A phenylalanine on an edge of the site, where a strand runs beside a helix, is the landmark of this target, a plasmid stabilization system protein from Belliella.

Target sequence: MKPDYTVLFNPSVAQDINKNTEYFLNIVKNEKIKEKFLKSIEKTISNIKSNPFHYQIRYSNIRLIKVKPFQHLLHFWIDQEKLQLKIEGIFHPSQNPRDWEKRINH

Starting 85-residue minibinder: MSVEEILKELEKLYKKVPKDVKVDVEEIFNFSPSSPSIYSLLLAAMLYYQLKKRGVKVKAPKGITLKEFVKILIKEAKKLLKKEQ

Folding the sequences together gives this model.
Amino acid sequence: MKPDYTVLFNPSVAQDINKNTEYFLNIVKNEKIKEKFLKSIEKTISNIKSNPFHYQIRYSNIRLIKVKPFQHLLHFWIDQEKLQLKIEGIFHPSQNPRDWEKRINH
Amino acid sequence: MSVEEILKELEKLYKKVPKDVKVDVEEIFNFSPSSPSIYSLLLAAMLYYQLKKRGVKVKAPKGITLKEFVKILIKEAKKLLKKEQ
């Protein structure tokens, strides 16, 4: 029987989602792109759940997956002991890599 | 987003949310891998974060459903709207 991983979000992920959706609503002025972004995150999480170890570790214990068709990278790690997928951030690649490290080291 | 917009989105979400989805409000939204409601969970988290920026803190009983949580958020948004007027 396959392990059934639960998904936990770092509280800061809600902030990431809000920043991106506010950008879509305020700057791009397209509510349908906001909805597409949220649905793309949903699909990305489903893909992780179906084969979590498929994604190689990139730094520390963090794995990355692109939120297609957007350029954003979803940062997660696997807690095998608790059967949990822990989502730590959703960042556009133009963001400073040190901001990603702050989430992990703090 | 204005509080009026938050309230309208919460009311729309309330109608769509399945009754049987459980959440852990106090730490991190937690859901089953097979949940059909990931979109609804993400939207609820986003709207709750908007309310949290305005000082709303929700203490919910363990085992609360997502639908019950959204109902609490609607109540809190209405209180904020009255306060801002």

All structures and binding effects here come from evaluating computer-built interfaces, not from measurement. Each variant is made from, and compared with, the working design, the best so far. Residues belong to the binder unless marked as the target's.

Problem: Glu9, in the first helix, lies near the like-charged target Glu31. Say we engineer in Glu9Met. Gain, loss, or no real change?

Solution: A predicted loss, with no reliable binding arrangement. Removing a repulsion ought to help, so the contacts do not explain this.

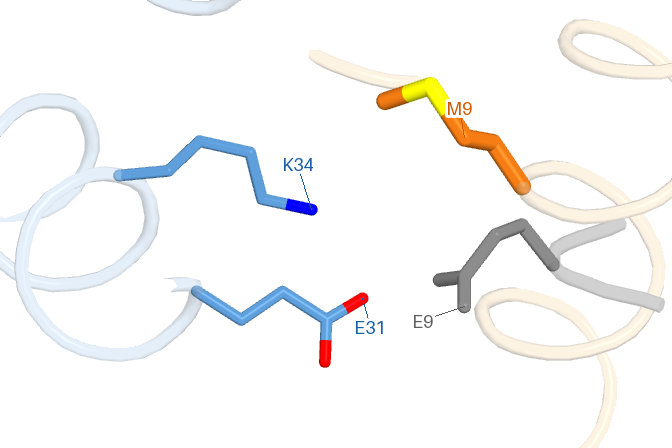
Glu9Met near target Glu31 and Lys34, with the old side chain gray, the new one orange and target residues blue. These views use one predicted model apiece and draw its polar contacts as dashes; only those that persist from model to model count as bonds in the text.

Problem: Strand residue Asn30 touches target Leu8. Tyr39, in the second helix, rests against target Leu38 and Lys39 and forms a backbone hydrogen bond with target Glu42. Which way does Asn30Tyr/Tyr39Asp shift affinity?

Solution: Downward, and the modelled complex becomes uncertain. Aspartate may give up ring packing while bringing negative charge toward target Glu42, though either change could be responsible.

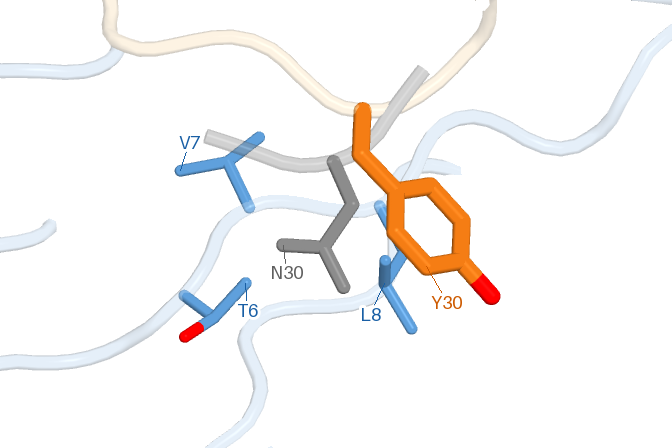
Asn30Tyr beside target Thr6, Val7 and Leu8.

Problem: Loop residue Ile28 covers target Leu8, Phe9 and Pro11. Phe31, on the strand, meets target Val7 and Phe9, and helical Leu42 meets target Phe9 and Ile41. Would Ile28Arg/Phe31Ile/Leu42Asn be a step backward?

Solution: Yes, predicted binding worsens, and no dependable placement emerges. Three contacts with target Phe9 are altered together, plausibly disrupting its nonpolar surroundings.

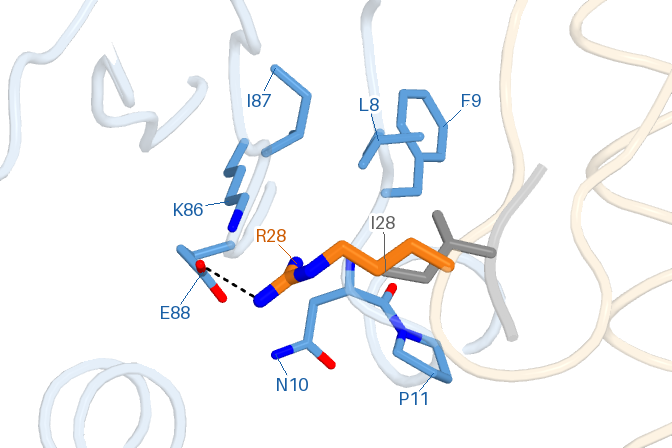
Ile28Arg near target Leu8, Phe9, Asn10 and Pro11.

Problem: Tyr39 lies along target Leu38 and Lys39. Does Tyr39Trp bring gain, loss, or no real change?

Solution: A computed loss, without a trustworthy docking. Being aromatic seems insufficient, and the larger ring may fit poorly.

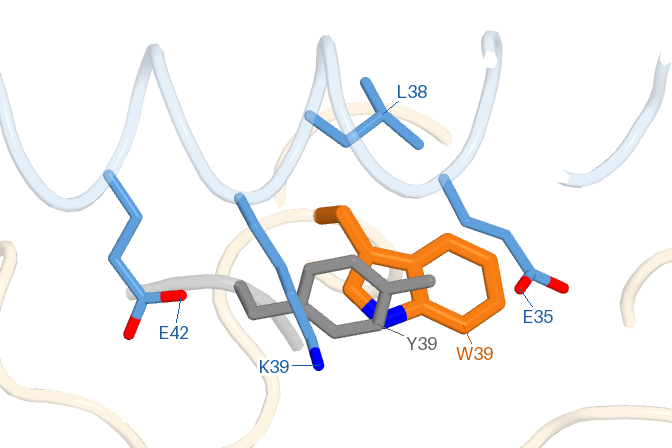
Tyr39Trp among target Glu35, Leu38, Lys39 and Glu42.

Problem: Phe31 contacts target Val7 and Phe9, while helical Tyr49 lies over target Ala14, Gln15 and Asn18. Predict how Phe31Trp/Tyr49Leu shifts affinity.

Solution: Affinity likely drops, and the binder's position is unresolved. Tryptophan may crowd the strand, or leucine may cover too little of the target helix.

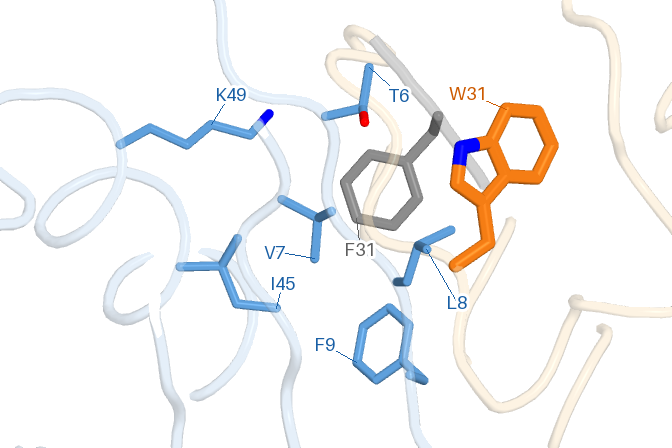
Phe31Trp, laid onto the earlier design's pose, near target Val7, Phe9 and Ile45.

Problem: Strand residue Ser32 makes a backbone hydrogen bond with target Lys49. Would Ser32Asp be a step backward?

Solution: Yes, binding is expected to worsen, with no convincing complex. Aspartate generally suits strands poorly, which may outweigh any attraction to the lysine.

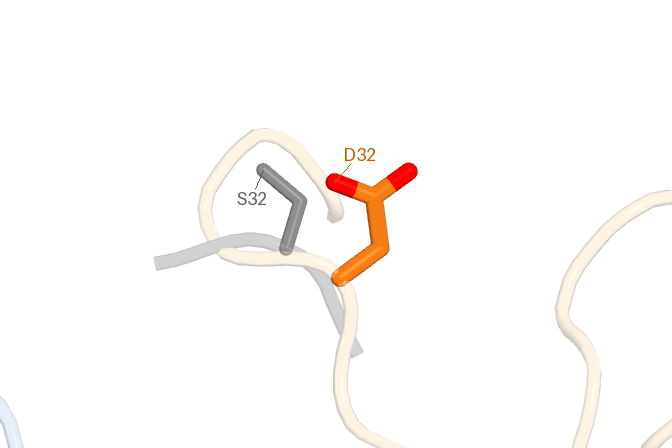
Ser32Asp, with no target residue close enough to draw.

Problem: Strand residue Pro33 touches target Asp4, Tyr5 and Lys49. Helical Met46 touches target Ile17, Asn18 and Thr21. Say we introduce Pro33Thr/Met46Gln. Gain, loss, or neither?

Solution: A predicted gain, making this the working design. Thr33 meets target Val7 and adds a hydrogen bond to target Lys49, while Gln46 keeps contact with target Ile17. Threonine favors strands and has the backbone NH that proline lacks, which may help, but the credit cannot be divided.

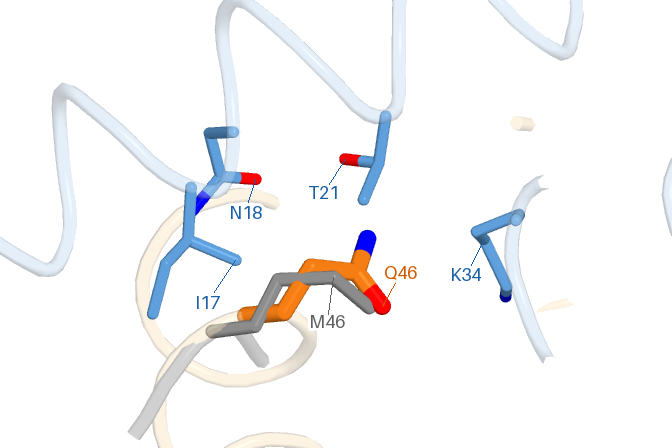
Met46Gln near target Ile17, Asn18, Thr21 and Lys34.

Problem: Leu42 now nestles among target Phe9, Ile17 and Ile41, and its neighbor Leu43 touches target Leu38. In which direction does Leu42Phe/Leu43Ile move affinity?

Solution: Sharply downward in the prediction, leaving no credible docking. Both replacements are hydrophobic, so shape is the likely difficulty.

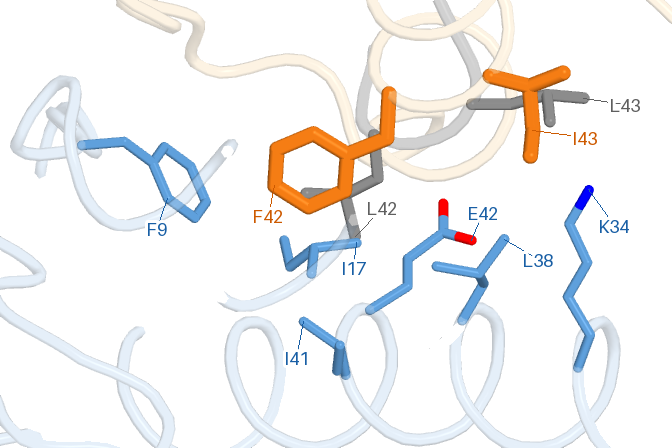
Leu42Phe/Leu43Ile near target Phe9, Ile17, Leu38 and Ile41.

Problem: Ala45, in the second helix, has no consistent target contact. Would Ala45Gly be a step backward?

Solution: No, a predicted step forward, and it is kept. Gly45 only grazes target Asn18. Gln46 trades target Ile17 for a hydrogen bond to target Lys34, while Gln50 loses its bond to target Asn18. These mixed shifts do not clearly explain the gain.

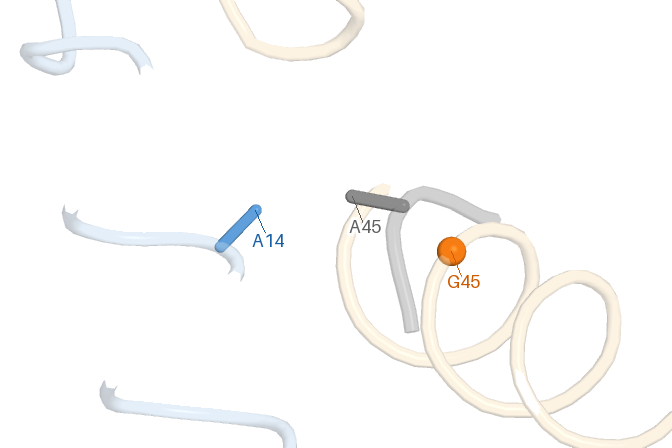
Ala45Gly beside target Ala14.

Problem: Thr33 hydrogen-bonds to target Asp4 and touches target Tyr5 and Lys49. Along the helix, Gln46 bonds to target Lys34, and Gln50 to target Glu22. Is Thr33Tyr/Gln46Glu/Gln50Lys a gain, a loss, or neither?

Solution: A large predicted loss, with the binding mode in doubt. The new charges look complementary to their partners, but a bulky ring arrives on the strand too, so the cause stays open.

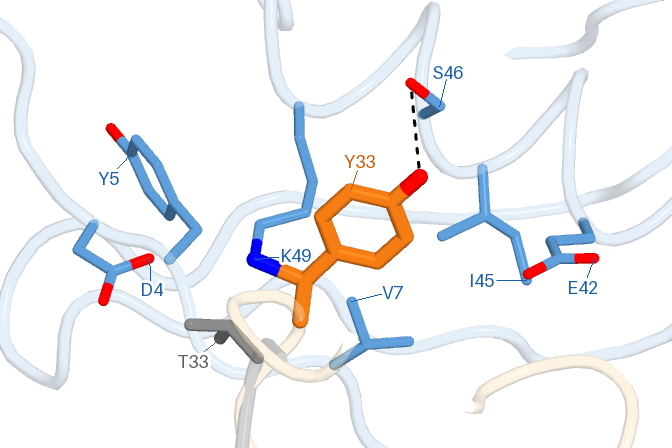
Thr33Tyr near target Asp4, Tyr5, Val7 and Lys49.

Problem: Leu42 sits against target Leu38 and Ile41. Predict the effect of Leu42Val on affinity.

Solution: It likely drops steeply, and no reliable complex forms in the model. Valine is shorter and less comfortable in helices, so it probably cannot fill leucine's place.

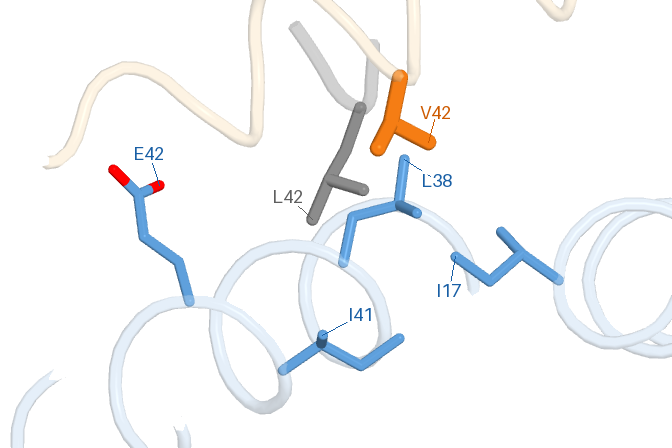
Leu42Val near target Ile17, Leu38 and Ile41.

Problem: Tyr39 spans target Leu38, Lys39 and Glu42. Would Tyr39Arg be a step backward?

Solution: Yes, a large one by prediction, with no settled placement. Arginine could pair with nearby glutamates, but with aspartate and tryptophan also appearing in weaker variants, tyrosine's particular shape seems to matter.

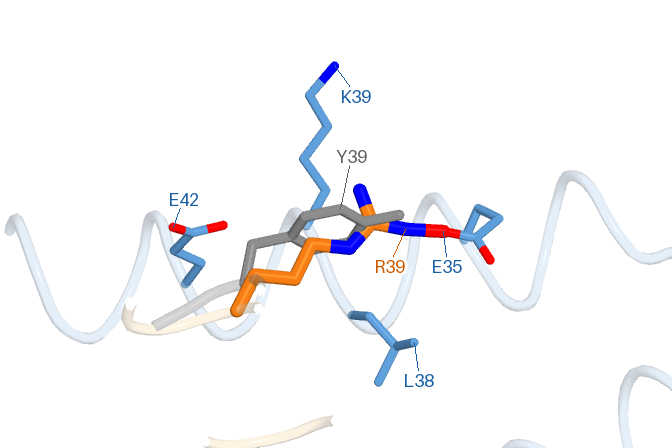
Tyr39Arg among target Glu35, Leu38, Lys39 and Glu42.

Problem: Asn30 touches target Leu8, loop residue Ser37 has no steady partner, and Gly45 skims target Asn18. Say we build Asn30Ser/Ser37Lys/Gly45Met. Gain, loss, or no real change?

Solution: A computed gain, and all three carry forward. Ser30 meets target Pro11, Lys37 brushes target Glu42, and Met45 reaches target Phe9 and Ala14. Phe31 also gains a backbone-to-backbone hydrogen bond with target Phe9. Added nonpolar packing and strand pairing may both contribute, though no change is isolated.

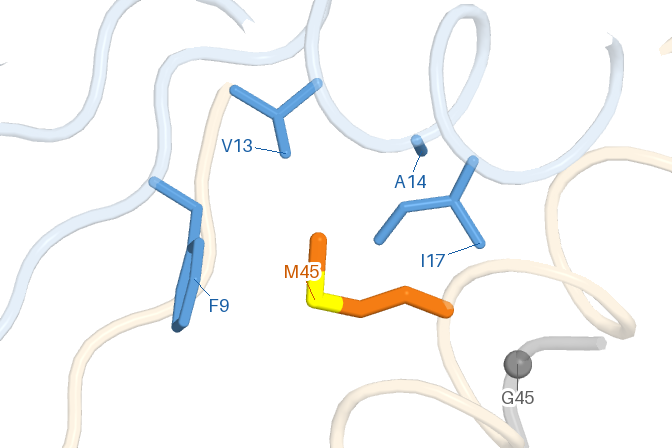
Gly45Met near target Phe9, Val13, Ala14 and Ile17.

Problem: Thr33 now pairs its backbone with that of target Val7, and Leu42 is surrounded by target Phe9, Ile17, Leu38 and Ile41. Where does Thr33Trp/Leu42Tyr send affinity?

Solution: Far downward in the model, which finds no believable arrangement. Tyrosine may overfill the hydrophobic pocket, and tryptophan may obstruct the strand.

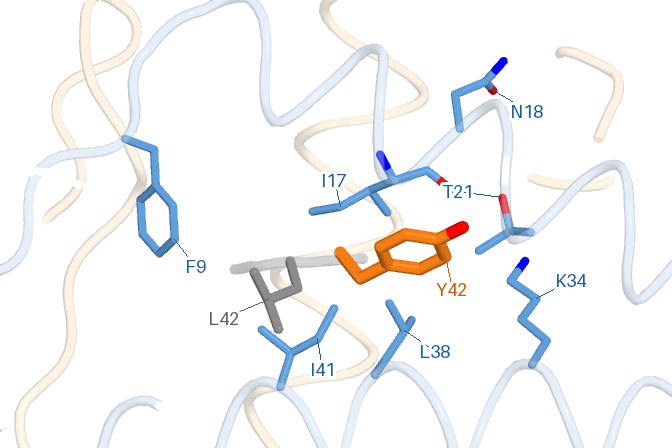
Leu42Tyr, laid onto the earlier design's pose, near target Phe9, Ile17, Leu38 and Ile41.

Problem: Glu9 lies near target Glu31, Ser30 touches target Pro11, and Thr33 pairs with target Val7. Would Glu9Asp/Ser30Lys/Thr33Leu be a step backward?

Solution: Yes, predicted binding worsens greatly. Asp9 adds a salt bridge to target Lys34 and Leu33 keeps the backbone pairing, but Lys30 only grazes target Leu8. Phe31 loses its backbone bond to target Phe9, and Ser34 its bond to target Lys49. A loosened strand may cost more than the salt bridge returns.

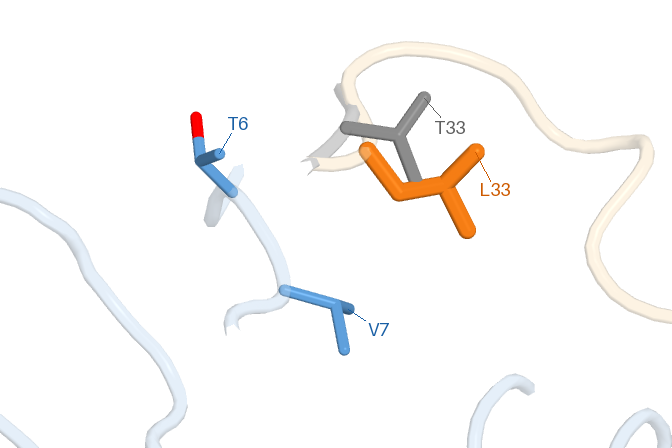
Thr33Leu beside target Thr6 and Val7.

Problem: Ser32 rests against target Leu8. Is Ser32Val a gain, a loss, or no real change?

Solution: No real change is predicted, so serine stays. Valine makes the same contact, suggesting that either small, uncharged residue serves.

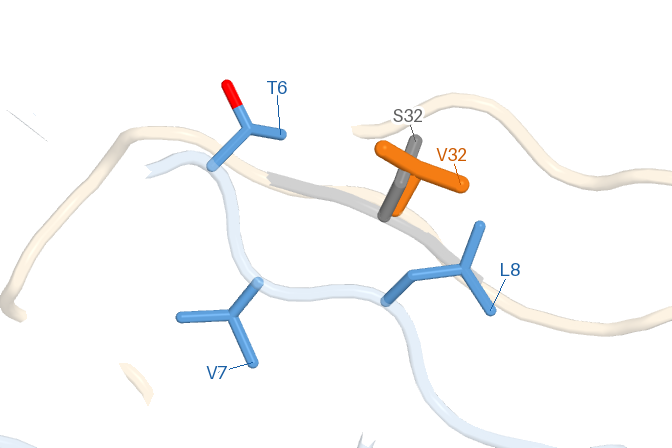
Ser32Val beside target Thr6, Val7 and Leu8.

Problem: Pro36, in the loop between the strand and the second helix, lightly touches target Glu42 and Lys49. Predict the direction of affinity with Pro36Gly.

Solution: It likely falls. Gly36 still brushes target Glu42, but the backbone bonds to target Val7 and Phe9 both disappear. Proline's rigidity probably helps hold the strand in register.

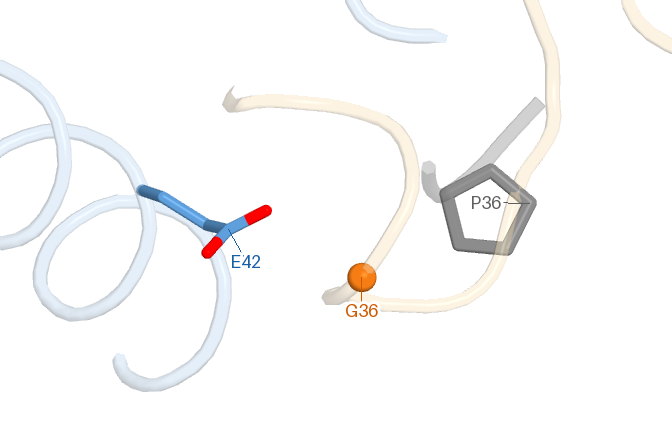
Pro36Gly near target Glu42, with the old binder laid onto the new pose.

Problem: Ile28 now makes only glancing contact with target Pro11, and Ile72, in the third helix, has no steady target contact. Would Ile28Asp/Ile72Met be a step backward?

Solution: No, a large predicted step forward, giving a new working design. Asp28 settles against target Pro11, Phe31 gains packing with target Phe9, and Gln46 bonds to target Lys34. Met72 still finds no partner. Aspartate may suit the loop, or methionine the binder's own fold, but the contacts hardly explain so large a gain.

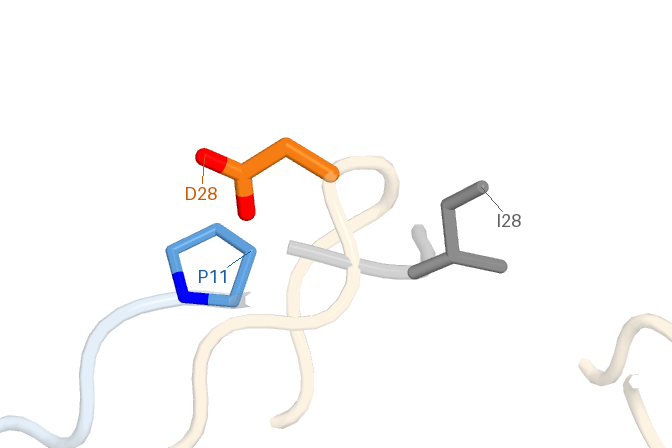
Ile28Asp beside target Pro11.

Problem: Ser32 touches target Leu8, Met45 covers target Phe9, Val13 and Ala14, and Gln46 hydrogen-bonds to target Asn18 and Lys34. Say we make Ser32Asp/Met45Ala/Gln46Met. Gain, loss, or neither?

Solution: A large predicted loss, and the binder shifts. Asp32 approaches the like-charged target Asp4, Ala45 scarcely reaches target Ala14, and Met46 lies against target Ile17, Asn18 and Thr21 without the bond to target Lys34. Phe31's backbone bond goes too. Repulsion and lost packing may both count, and Ser32Asp was already unfavorable alone.

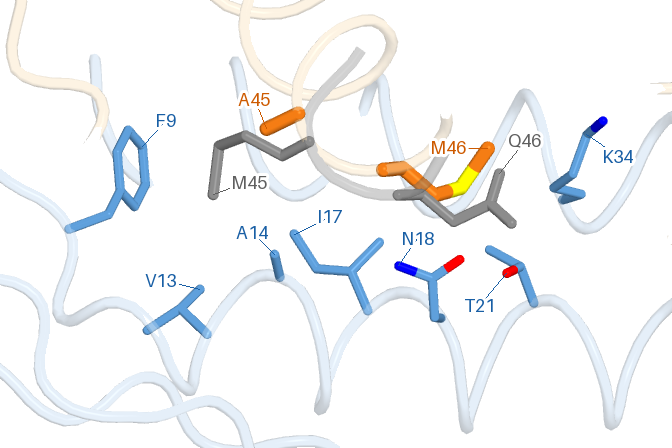
Gln46Met and Met45Ala near target Phe9, Ala14, Ile17, Asn18 and Lys34.

The best design overall is therefore the Ile28Asp/Ile72Met variant. Relative to the start it carries Ile28Asp/Asn30Ser/Pro33Thr/Ser37Lys/Ala45Met/Met46Gln/Ile72Met, and it is predicted to bind far better, with a confidently modelled interface.

Final sequence: MSVEEILKELEKLYKKVPKDVKVDVEEDFSFSTSSPKIYSLLLAMQLYYQLKKRGVKVKAPKGITLKEFVKMLIKEAKKLLKKEQ

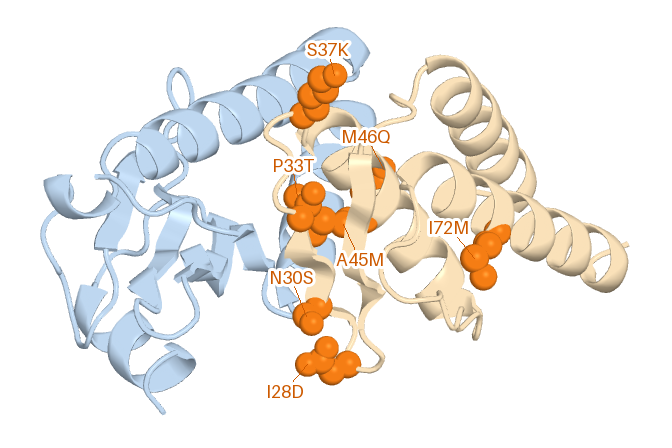
The final complex, with the target pale blue, the binder pale orange and side chains that differ from the start as orange spheres.

Against this target, the predictions favor a binder strand paired with the target's, supported by a closely fitted helix. On the strand, Phe31 and Thr33 bond to the backbone of target Phe9 and Val7, with a small, uncharged residue at 32 and a rigid Pro36 just beyond. On the helix, they favor Leu42 in the pocket of target Phe9, Ile17, Leu38 and Ile41, and Tyr39 along target Leu38 and Lys39. With evidence only from combined changes, they also favor Met45 over target Phe9, Val13 and Ala14, Tyr49 across the adjoining target helix, hydrogen-bonding glutamines at 46 and 50, and Asp28 together with Met72.

They disfavor aspartate at 32, glycine at 36, and every replacement tried for Tyr39 or Leu42. Large side chains at 30 and 33 appear only in weaker variants. Apparent charge matches are no assurance of a predicted gain when they come at the expense of packing or strand pairing.